User: The target is an antibiotic biosynthesis monooxygenase from Actinomycetota, possibly a single domain of it: MVGVLARFEFIAGHEEEISRFFAEGRAIVEGQPVSTGWYAARLGPTTYAAFAVFATEADRDGLLAAGGPVLSKTYGHLFAVPPTFDKADIVEHRTPAPVE

The starting minibinder is: SIAFLYLAAESLIDALGDAEDASSPEVQTFVDGADEAAEEVSEQFPEFRRRLRRLFRRARRRFRRRPGPEEVRVYVNALQALRSMLRRAARRQ

Predicted structure:
């Protein structure tokens, strides 16, 4: 099991575009059902992180390769500093049982 | 953003470098992604267009004729050059 941690710092005043960026990121993940978990979180007014989990490195790398150019083209102007991405091995995890 | 394009290039290098069957549909998908990344970088950075066009046209021509481990390696080499160009562009920003 592997993952990727993304960190984003956005230029202020673009809340609608920031929302679309994360919605499109989710759609990319949903269009390639290889991710076993995906989270986008707001840490501050303009500070966000996302974390995605995959069964294999091939699944992760394929999704990142497909999504990167698309997101760069449409949303590259939103960032106050370049985003950072850290590929990771998952050392521990827990997913609660579904409510239903 | 250069960061997203760099990530895509790095991920393609890793995926193709680990490929065991050059003729698989998975490798074809990665090869198509490499061509798309080269096009996007050429569009955003016209100063790299001629070099990228030369590298990826050669890689594509060889791969279409016969997909094999050597032809996958030609794509990996082209992606490594693309990644270096992105690193250079990032230093200028």
């Amino acid at each position: 099991m592997v993952g990727v941690l993304a960190r984003f710092e956005f230029i202020a005043g673009h809340e609608e575009e920031i929302s679309r960026f994360f919605a499109e990121g989710r759609a990319i993940v949903e269009g390639q059902p290889v991710s076993t978990g995906w989270y986008a979180a707001r840490l501050g007014p303009t500070t966000y992180a996302a974390f995605a989990v995959f069964a294999t490195e091939a699944d992760r790398d394929g999704l990142l390769a497909a999504g990167g150019p698309v997101l760069s083209k449409t949303y590259g102007h939103l960032f106050a500093v370049p985003p950072t991405f850290d590929k990771a091995d998952i050392v521990e995890h827990r997913t609660p049982a579904p409510v239903e | 953003s250069i960061a997203f394009l760099y990530l895509a290039a790095e991920s393609l290098i890793d995926a193709l470098g680990d490929a065991e069957d050059a003729s698989s549909p998975e490798v074809q998908t990665f090869v198509d992604g490499a061509d798309e990344a080269a096009e996007e970088v050429s569009e955003q950075f016209p100063e790299f267009r001629r070099r990228l066009r030369r590298l990826f046209r050669r890689a594509r021509r060889r791969f279409r004729r016969r997909p094999g481990p050597e032809e996958v390696r030609v794509y990996v080499n082209a992606l490594q050059a693309l990644r270096s160009m992105l690193r250079r562009a990032a230093r200028r920003q």

Where does it sit?

Expert: Its first helix lies along the target's helical stretch from Glu57 to Lys73. Binder Phe4 nestles among target Phe21, Leu71, Phe79 and Phe85, while binder Asp14 and Glu43 form salt bridges with target Lys87 and Lys73. All structures and outcomes here are computed, with no experimental check.

User: What does the binder mutation Leu7→Asn do, in the first helix?

Expert: Predicted affinity decreases sharply, and no reliable pose emerges. Leu7 rests against target Leu64 and Phe85, so a small polar amide probably gives up useful hydrophobic contact. The starting design remains the current lead.

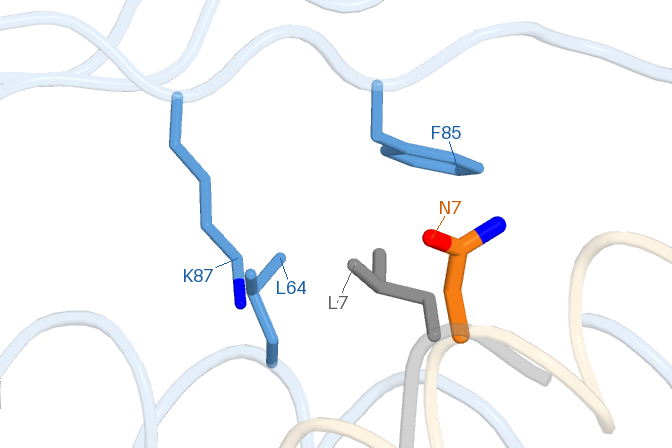
Leu7→Asn near target Leu64, Phe85 and Lys87, with the old side chain gray, the new one orange and target residues blue. Throughout, dashed lines are the polar contacts of just the one model drawn; some don't hold up in repeat predictions, and the text doesn't count them.

User: And Glu20→Gly, in the loop after that helix?

Expert: The predicted effect is strongly negative, with the binder's placement uncertain, so it is dropped. Glu20 has no consistent target contact to explain this; glycine may make the loop too flexible.

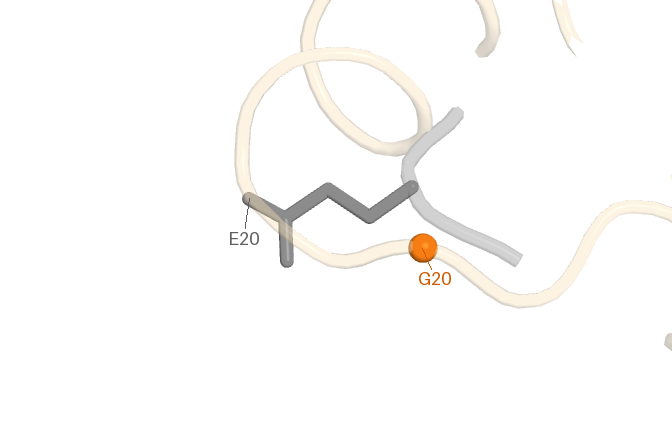
Glu20→Gly overlaid on the earlier pose, with no target residue close enough to draw.

User: What about Leu7→Asn + Asp18→Arg?

Expert: Computed binding goes up, and this becomes the current lead. Binder Asp18 sits near target Glu57, a like charge. Arg18 instead forms salt bridges with target Glu57 and Asp61 and hydrogen bonds to the Glu57 backbone, despite approaching target Arg60. Asn7 keeps contact with target Phe85 but loses Leu64. Since Asn7 alone is unfavorable, the charge reversal probably supplies the gain.

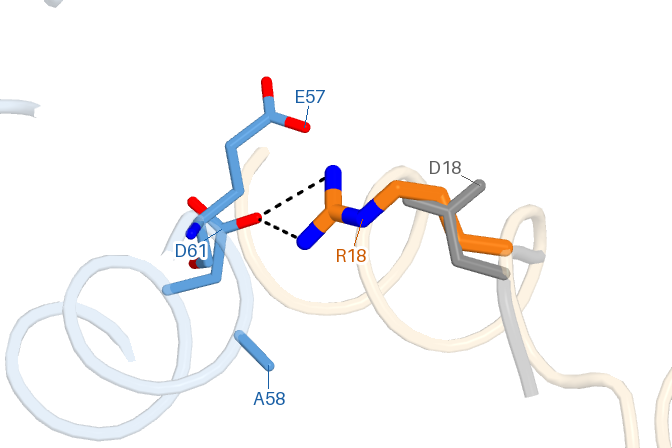
Asp18→Arg beside target Glu57, Ala58 and Asp61.

User: How does Phe30→Asn fare, in the second helix?

Expert: The modelled interaction gets much weaker, with no dependable pose, and Phe30 stays. It only grazes target Ala58 and Gly62, so lost contacts explain little. Asparagine's poor fit to helices may matter.

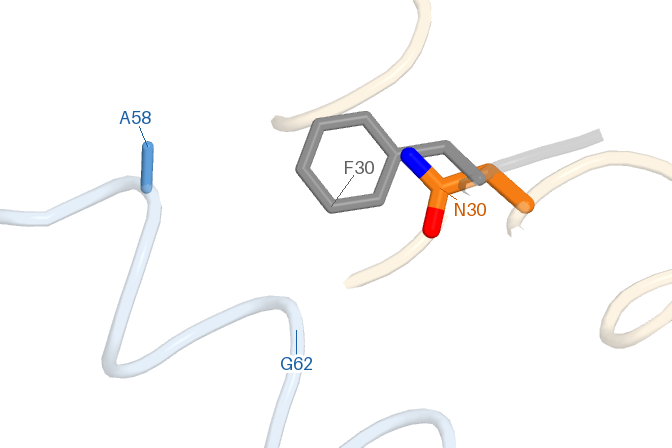
Phe30→Asn near target Ala58 and Gly62.

User: And Ala34→Met + Glu40→Gln, in the same helix?

Expert: The pair is predicted to destabilize the complex severely, leaving the pose unresolved, and is discarded. Binder Ala34 has no regular target contact, while Glu40 lies against target Pro69 and Lys73. This step cannot separate added bulk from lost charge.

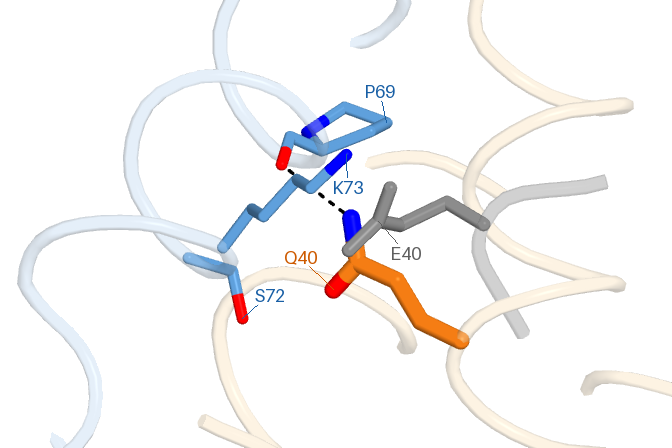
Glu40→Gln beside target Pro69, Ser72 and Lys73.

User: What about Ala34→Met + Glu40→Gln + Asn77→Asp?

Expert: Computed binding again falls far below the current lead, without a trustworthy pose. Binder Asn77, in the fourth helix, makes no lasting target contact, and an acid there does not rescue the pair. None is kept.

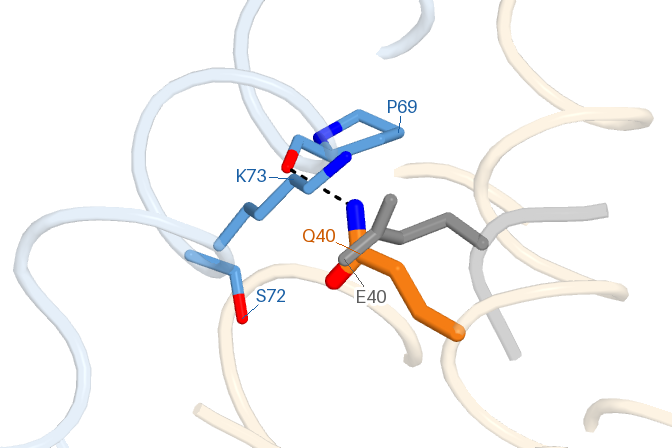
Glu40→Gln with target Pro69, Ser72 and Lys73.

User: What does Phe4→Val do?

Expert: Predicted affinity decreases steeply, and the binder cannot be placed reliably. Binder Phe4, which stays, fills a largely hydrophobic pocket that includes target Phe8, Phe21, Leu71, Phe79, Pro83 and Phe85. Valine is nonpolar too, but probably too short to reach those walls.

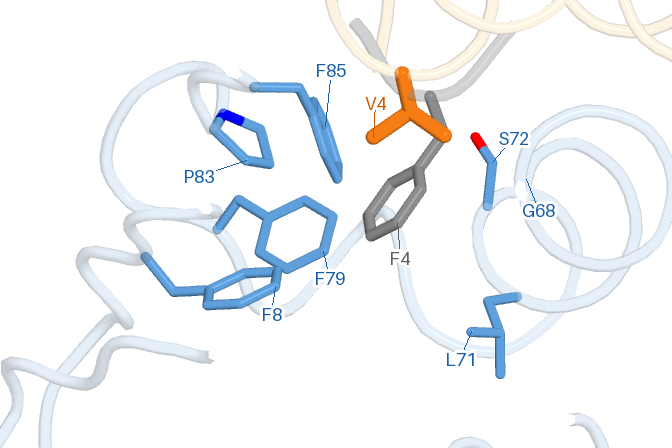
Phe4→Val among target Phe8, Leu71, Phe79, Pro83 and Phe85.

User: And Leu12→Ala + Thr29→Ala + Phe30→Ala?

Expert: The modelled interaction gets stronger, making this the current lead. Binder Ala12 only brushes target Ala65, where leucine packed. Ala29 gains contact with target Gly62, and Ala30 lightly touches Ala65. Elsewhere, binder Ser11 reaches target Leu64 and Ala65, and binder Ala15 meets target Asp61. Smaller side chains may let the helices settle closer, though no single mutation can be credited.

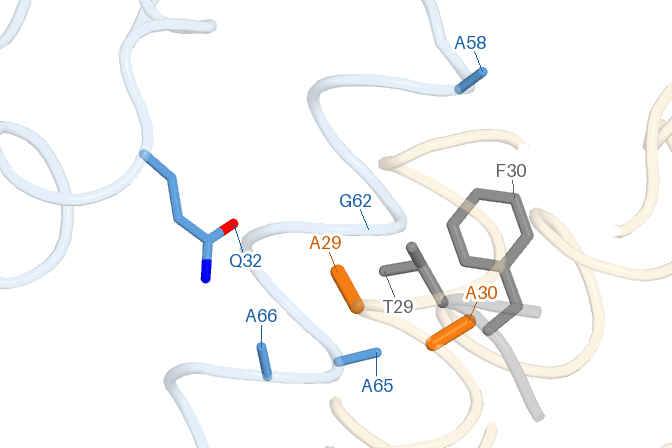
Thr29→Ala and Phe30→Ala near target Gln32, Ala58, Gly62, Ala65 and Ala66.

User: What happens with Gly33→Arg?

Expert: The predicted effect is heavily negative, and no convincing pose remains, so glycine stays. This second-helix position skims target Ala65, Ala66 and Pro69, where a long, charged side chain likely lacks room.

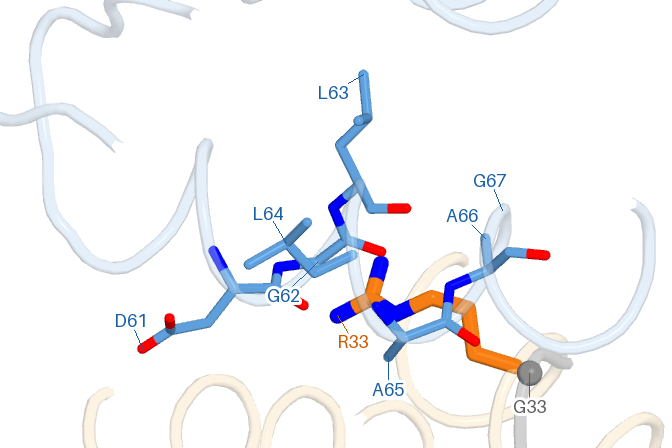
Gly33→Arg overlaid on the earlier pose, by the target stretch from Asp61 to Gly67.

User: And Glu40→Gln by itself?

Expert: Predicted affinity increases, and Gln40 joins the current lead. Both side chains lie against target Pro69 and Lys73, but the hydrogen bond moves from the backbone of Lys73 to that of Pro69. Glutamine's amide can donate to a carbonyl, which may explain the gain. This casts suspicion on binder Met34 in the earlier combinations, although the background has since changed.

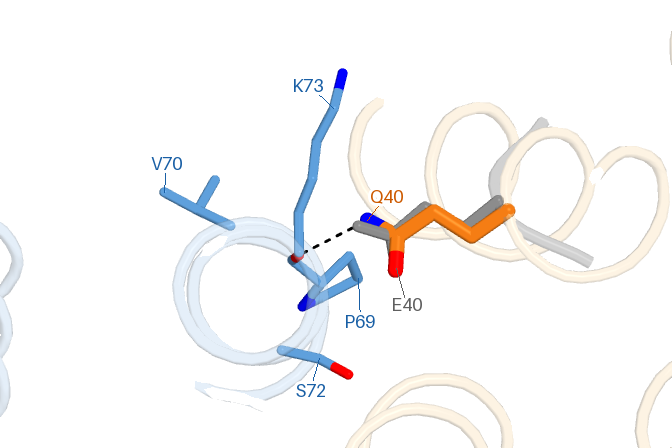
Glu40→Gln next to target Pro69, Val70, Ser72 and Lys73.

User: How about Asp14→Val?

Expert: Computed binding goes down a long way, so Asp14 is retained. It sits near the like charge of target Asp61 but forms a salt bridge with target Lys87. Valine touches Asp61 and gives up that bridge, and binder Arg18 also loses its bridge to Asp61. Those pairings seem to outweigh the repulsion.

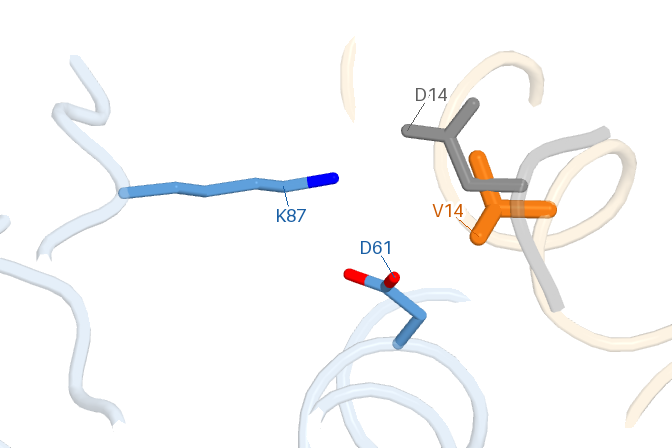
Asp14→Val near target Asp61 and Lys87.

User: And Ala3→Ile?

Expert: It is predicted to destabilize the complex greatly, with the pose in doubt, and is left out. Binder Ala3 rests on target Pro82 at the start of the first helix, where a branched side chain may be too bulky.

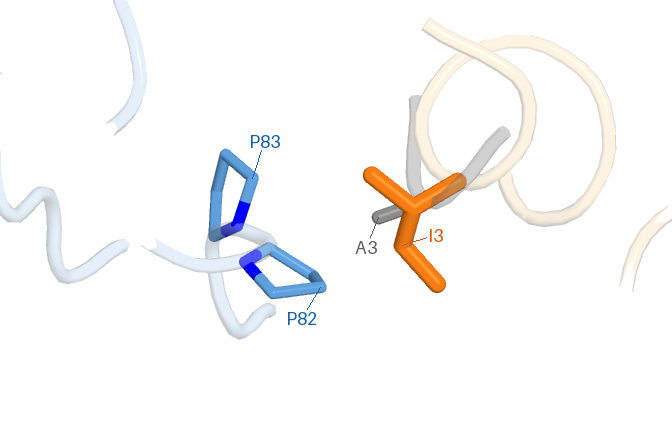
Ala3→Ile beside target Pro82 and Pro83.

User: What about Phe4→Val + Ala30→Leu?

Expert: The modelled interaction gets far weaker, with no settled pose, and neither is adopted. Valine again replaces the ring in the target's hydrophobic pocket, which could suffice to explain it. That leaves the effect of leucine unclear, at a site where binder Ala30 just grazes target Gly62 and Ala65.

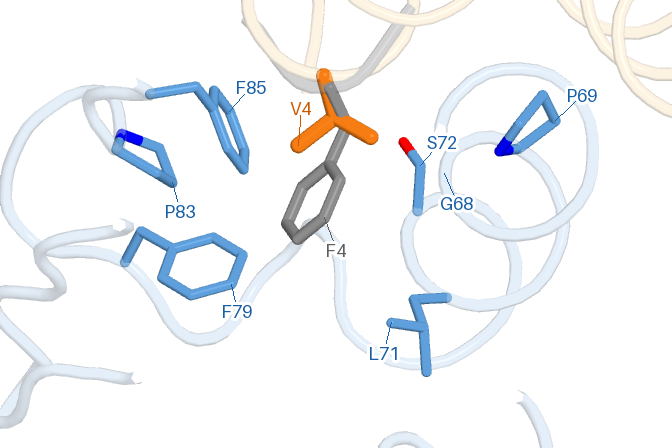
Phe4→Val overlaid on the earlier pose, among target Leu71, Phe79, Pro83 and Phe85.

User: And Ala3→Phe + Ala12→Leu + Glu26→Asn?

Expert: Predicted affinity decreases drastically, the pose is uncertain, and the current lead stands. Binder Ala3 and Ala12 face target Pro82 and Ala65, so larger residues may crowd them. Binder Glu26 touches target Ala58 near the like charge of Asp59. Any benefit from neutralizing it cannot be separated out here.

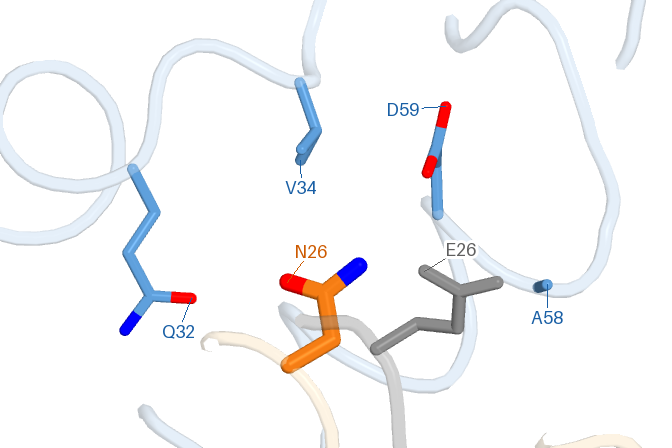
Glu26→Asn near target Gln32, Val34, Ala58 and Asp59.

User: What does Phe4→His + Asp14→Asn do?

Expert: The predicted effect is very negative, with no credible placement, so both are dropped. Histidine offers a smaller, more polar ring to the target's hydrophobic pocket, and asparagine lacks the charge that pairs with target Lys87. Either could be responsible.

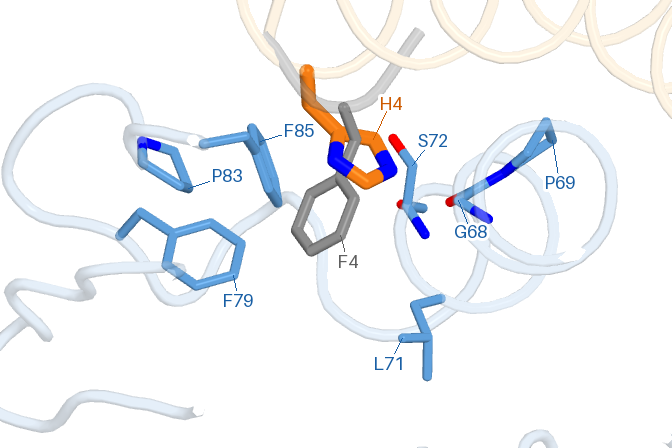
Phe4→His overlaid on the earlier pose, among target Leu71, Phe79, Pro83 and Phe85.

User: And Ser1→Lys, at the binder's N-terminus?

Expert: Computed binding goes down substantially, and serine stays. Both residues hydrogen bond through their backbone to target Ser72, but lysine leans on Ser72 and loses serine's contacts with target Gly76 and Phe79. A small residue seems to tuck in better.

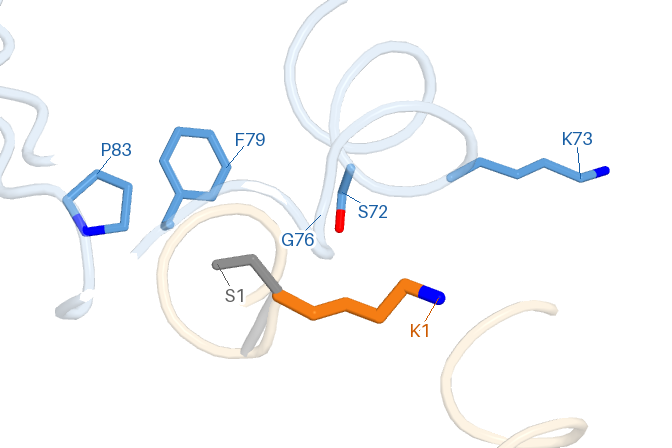
Ser1→Lys near target Ser72, Lys73, Gly76 and Phe79.

User: What about Glu26→Ile?

Expert: This is predicted to stabilize the complex and becomes the current lead. Binder Glu26, in the second helix, touches target Ala58 close to acidic Asp59. Isoleucine instead nestles against target Gln32, Val34, Gly62 and Leu63. It likely helps both by removing repulsion and by covering a partly hydrophobic patch. Binder Ala30 also settles onto target Gly62 as Ala29 leaves it.

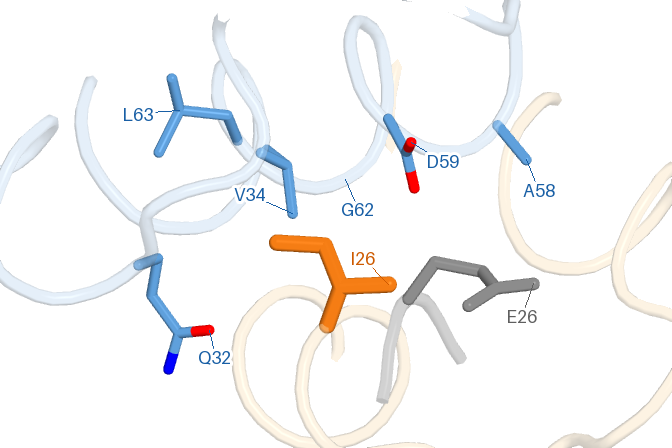
Glu26→Ile among target Gln32, Val34, Ala58, Asp59, Gly62 and Leu63.

User: And Ala30→Lys + Gly33→Ala?

Expert: The modelled interaction gets much weaker and the pose becomes unreliable, so neither is kept. Binder Ala30 sits against target Gly62, and Gly33 skims target Ala65, Ala66 and Pro69. Both mutations add bulk where the helices run close, so crowding is plausible, though either might be the cause.

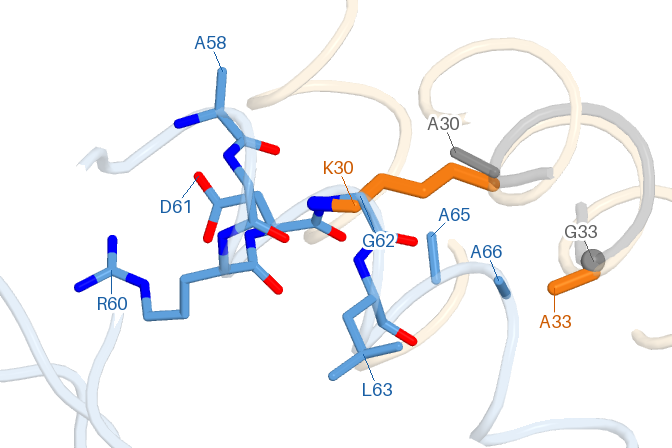
Ala30→Lys and Gly33→Ala overlaid on the earlier pose, near target Ala58, Gly62, Ala65 and Ala66.

User: Which design comes out best overall?

Expert: The one carrying Leu7→Asn + Leu12→Ala + Asp18→Arg + Glu26→Ile + Thr29→Ala + Phe30→Ala + Glu40→Gln. Its predicted affinity is far above that of the start, and its interface is modelled with confidence.

Its sequence is: SIAFLYNAAESAIDALGRAEDASSPIVQAAVDGADEAAEQVSEQFPEFRRRLRRLFRRARRRFRRRPGPEEVRVYVNALQALRSMLRRAARRQ

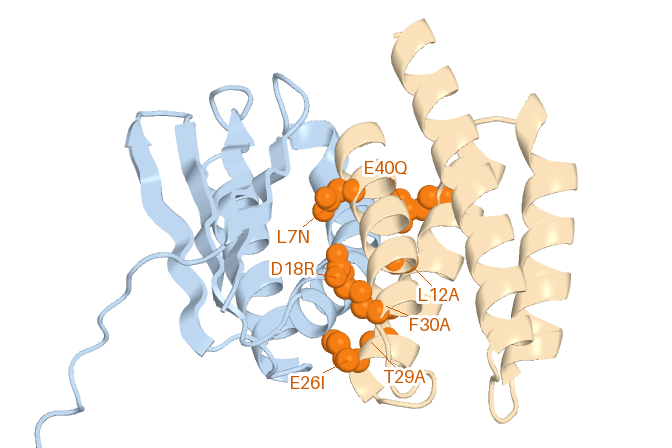
The whole final complex, with the target pale blue, the binder pale orange and the side chains that differ from the start as orange spheres.

User: So what does this target want from a binder?

Expert: The predictions favor phenylalanine at binder position 4, filling the pocket around target Phe21, Leu71, Phe79 and Phe85, and a hydrophobic residue at binder position 26, against target Val34 and Leu63. They favor matched charges, with binder Asp14 facing target Lys87 and binder Arg18 facing target Glu57, and a neutral amide at binder position 40 to reach the backbone of target Pro69.

Where the surfaces run close, they favor small residues: binder Ser1, Ala3 and Gly33, and, as a group, alanines at 12, 29 and 30. Binder Asn7 appears tolerated alongside Arg18, with no sign that it helps.

They disfavor shrinking the binder's Phe4, removing the charge at 14, placing acids opposite the target's Glu57 and Asp59, adding bulk at those tight spots, and putting glycine at binder loop position 20.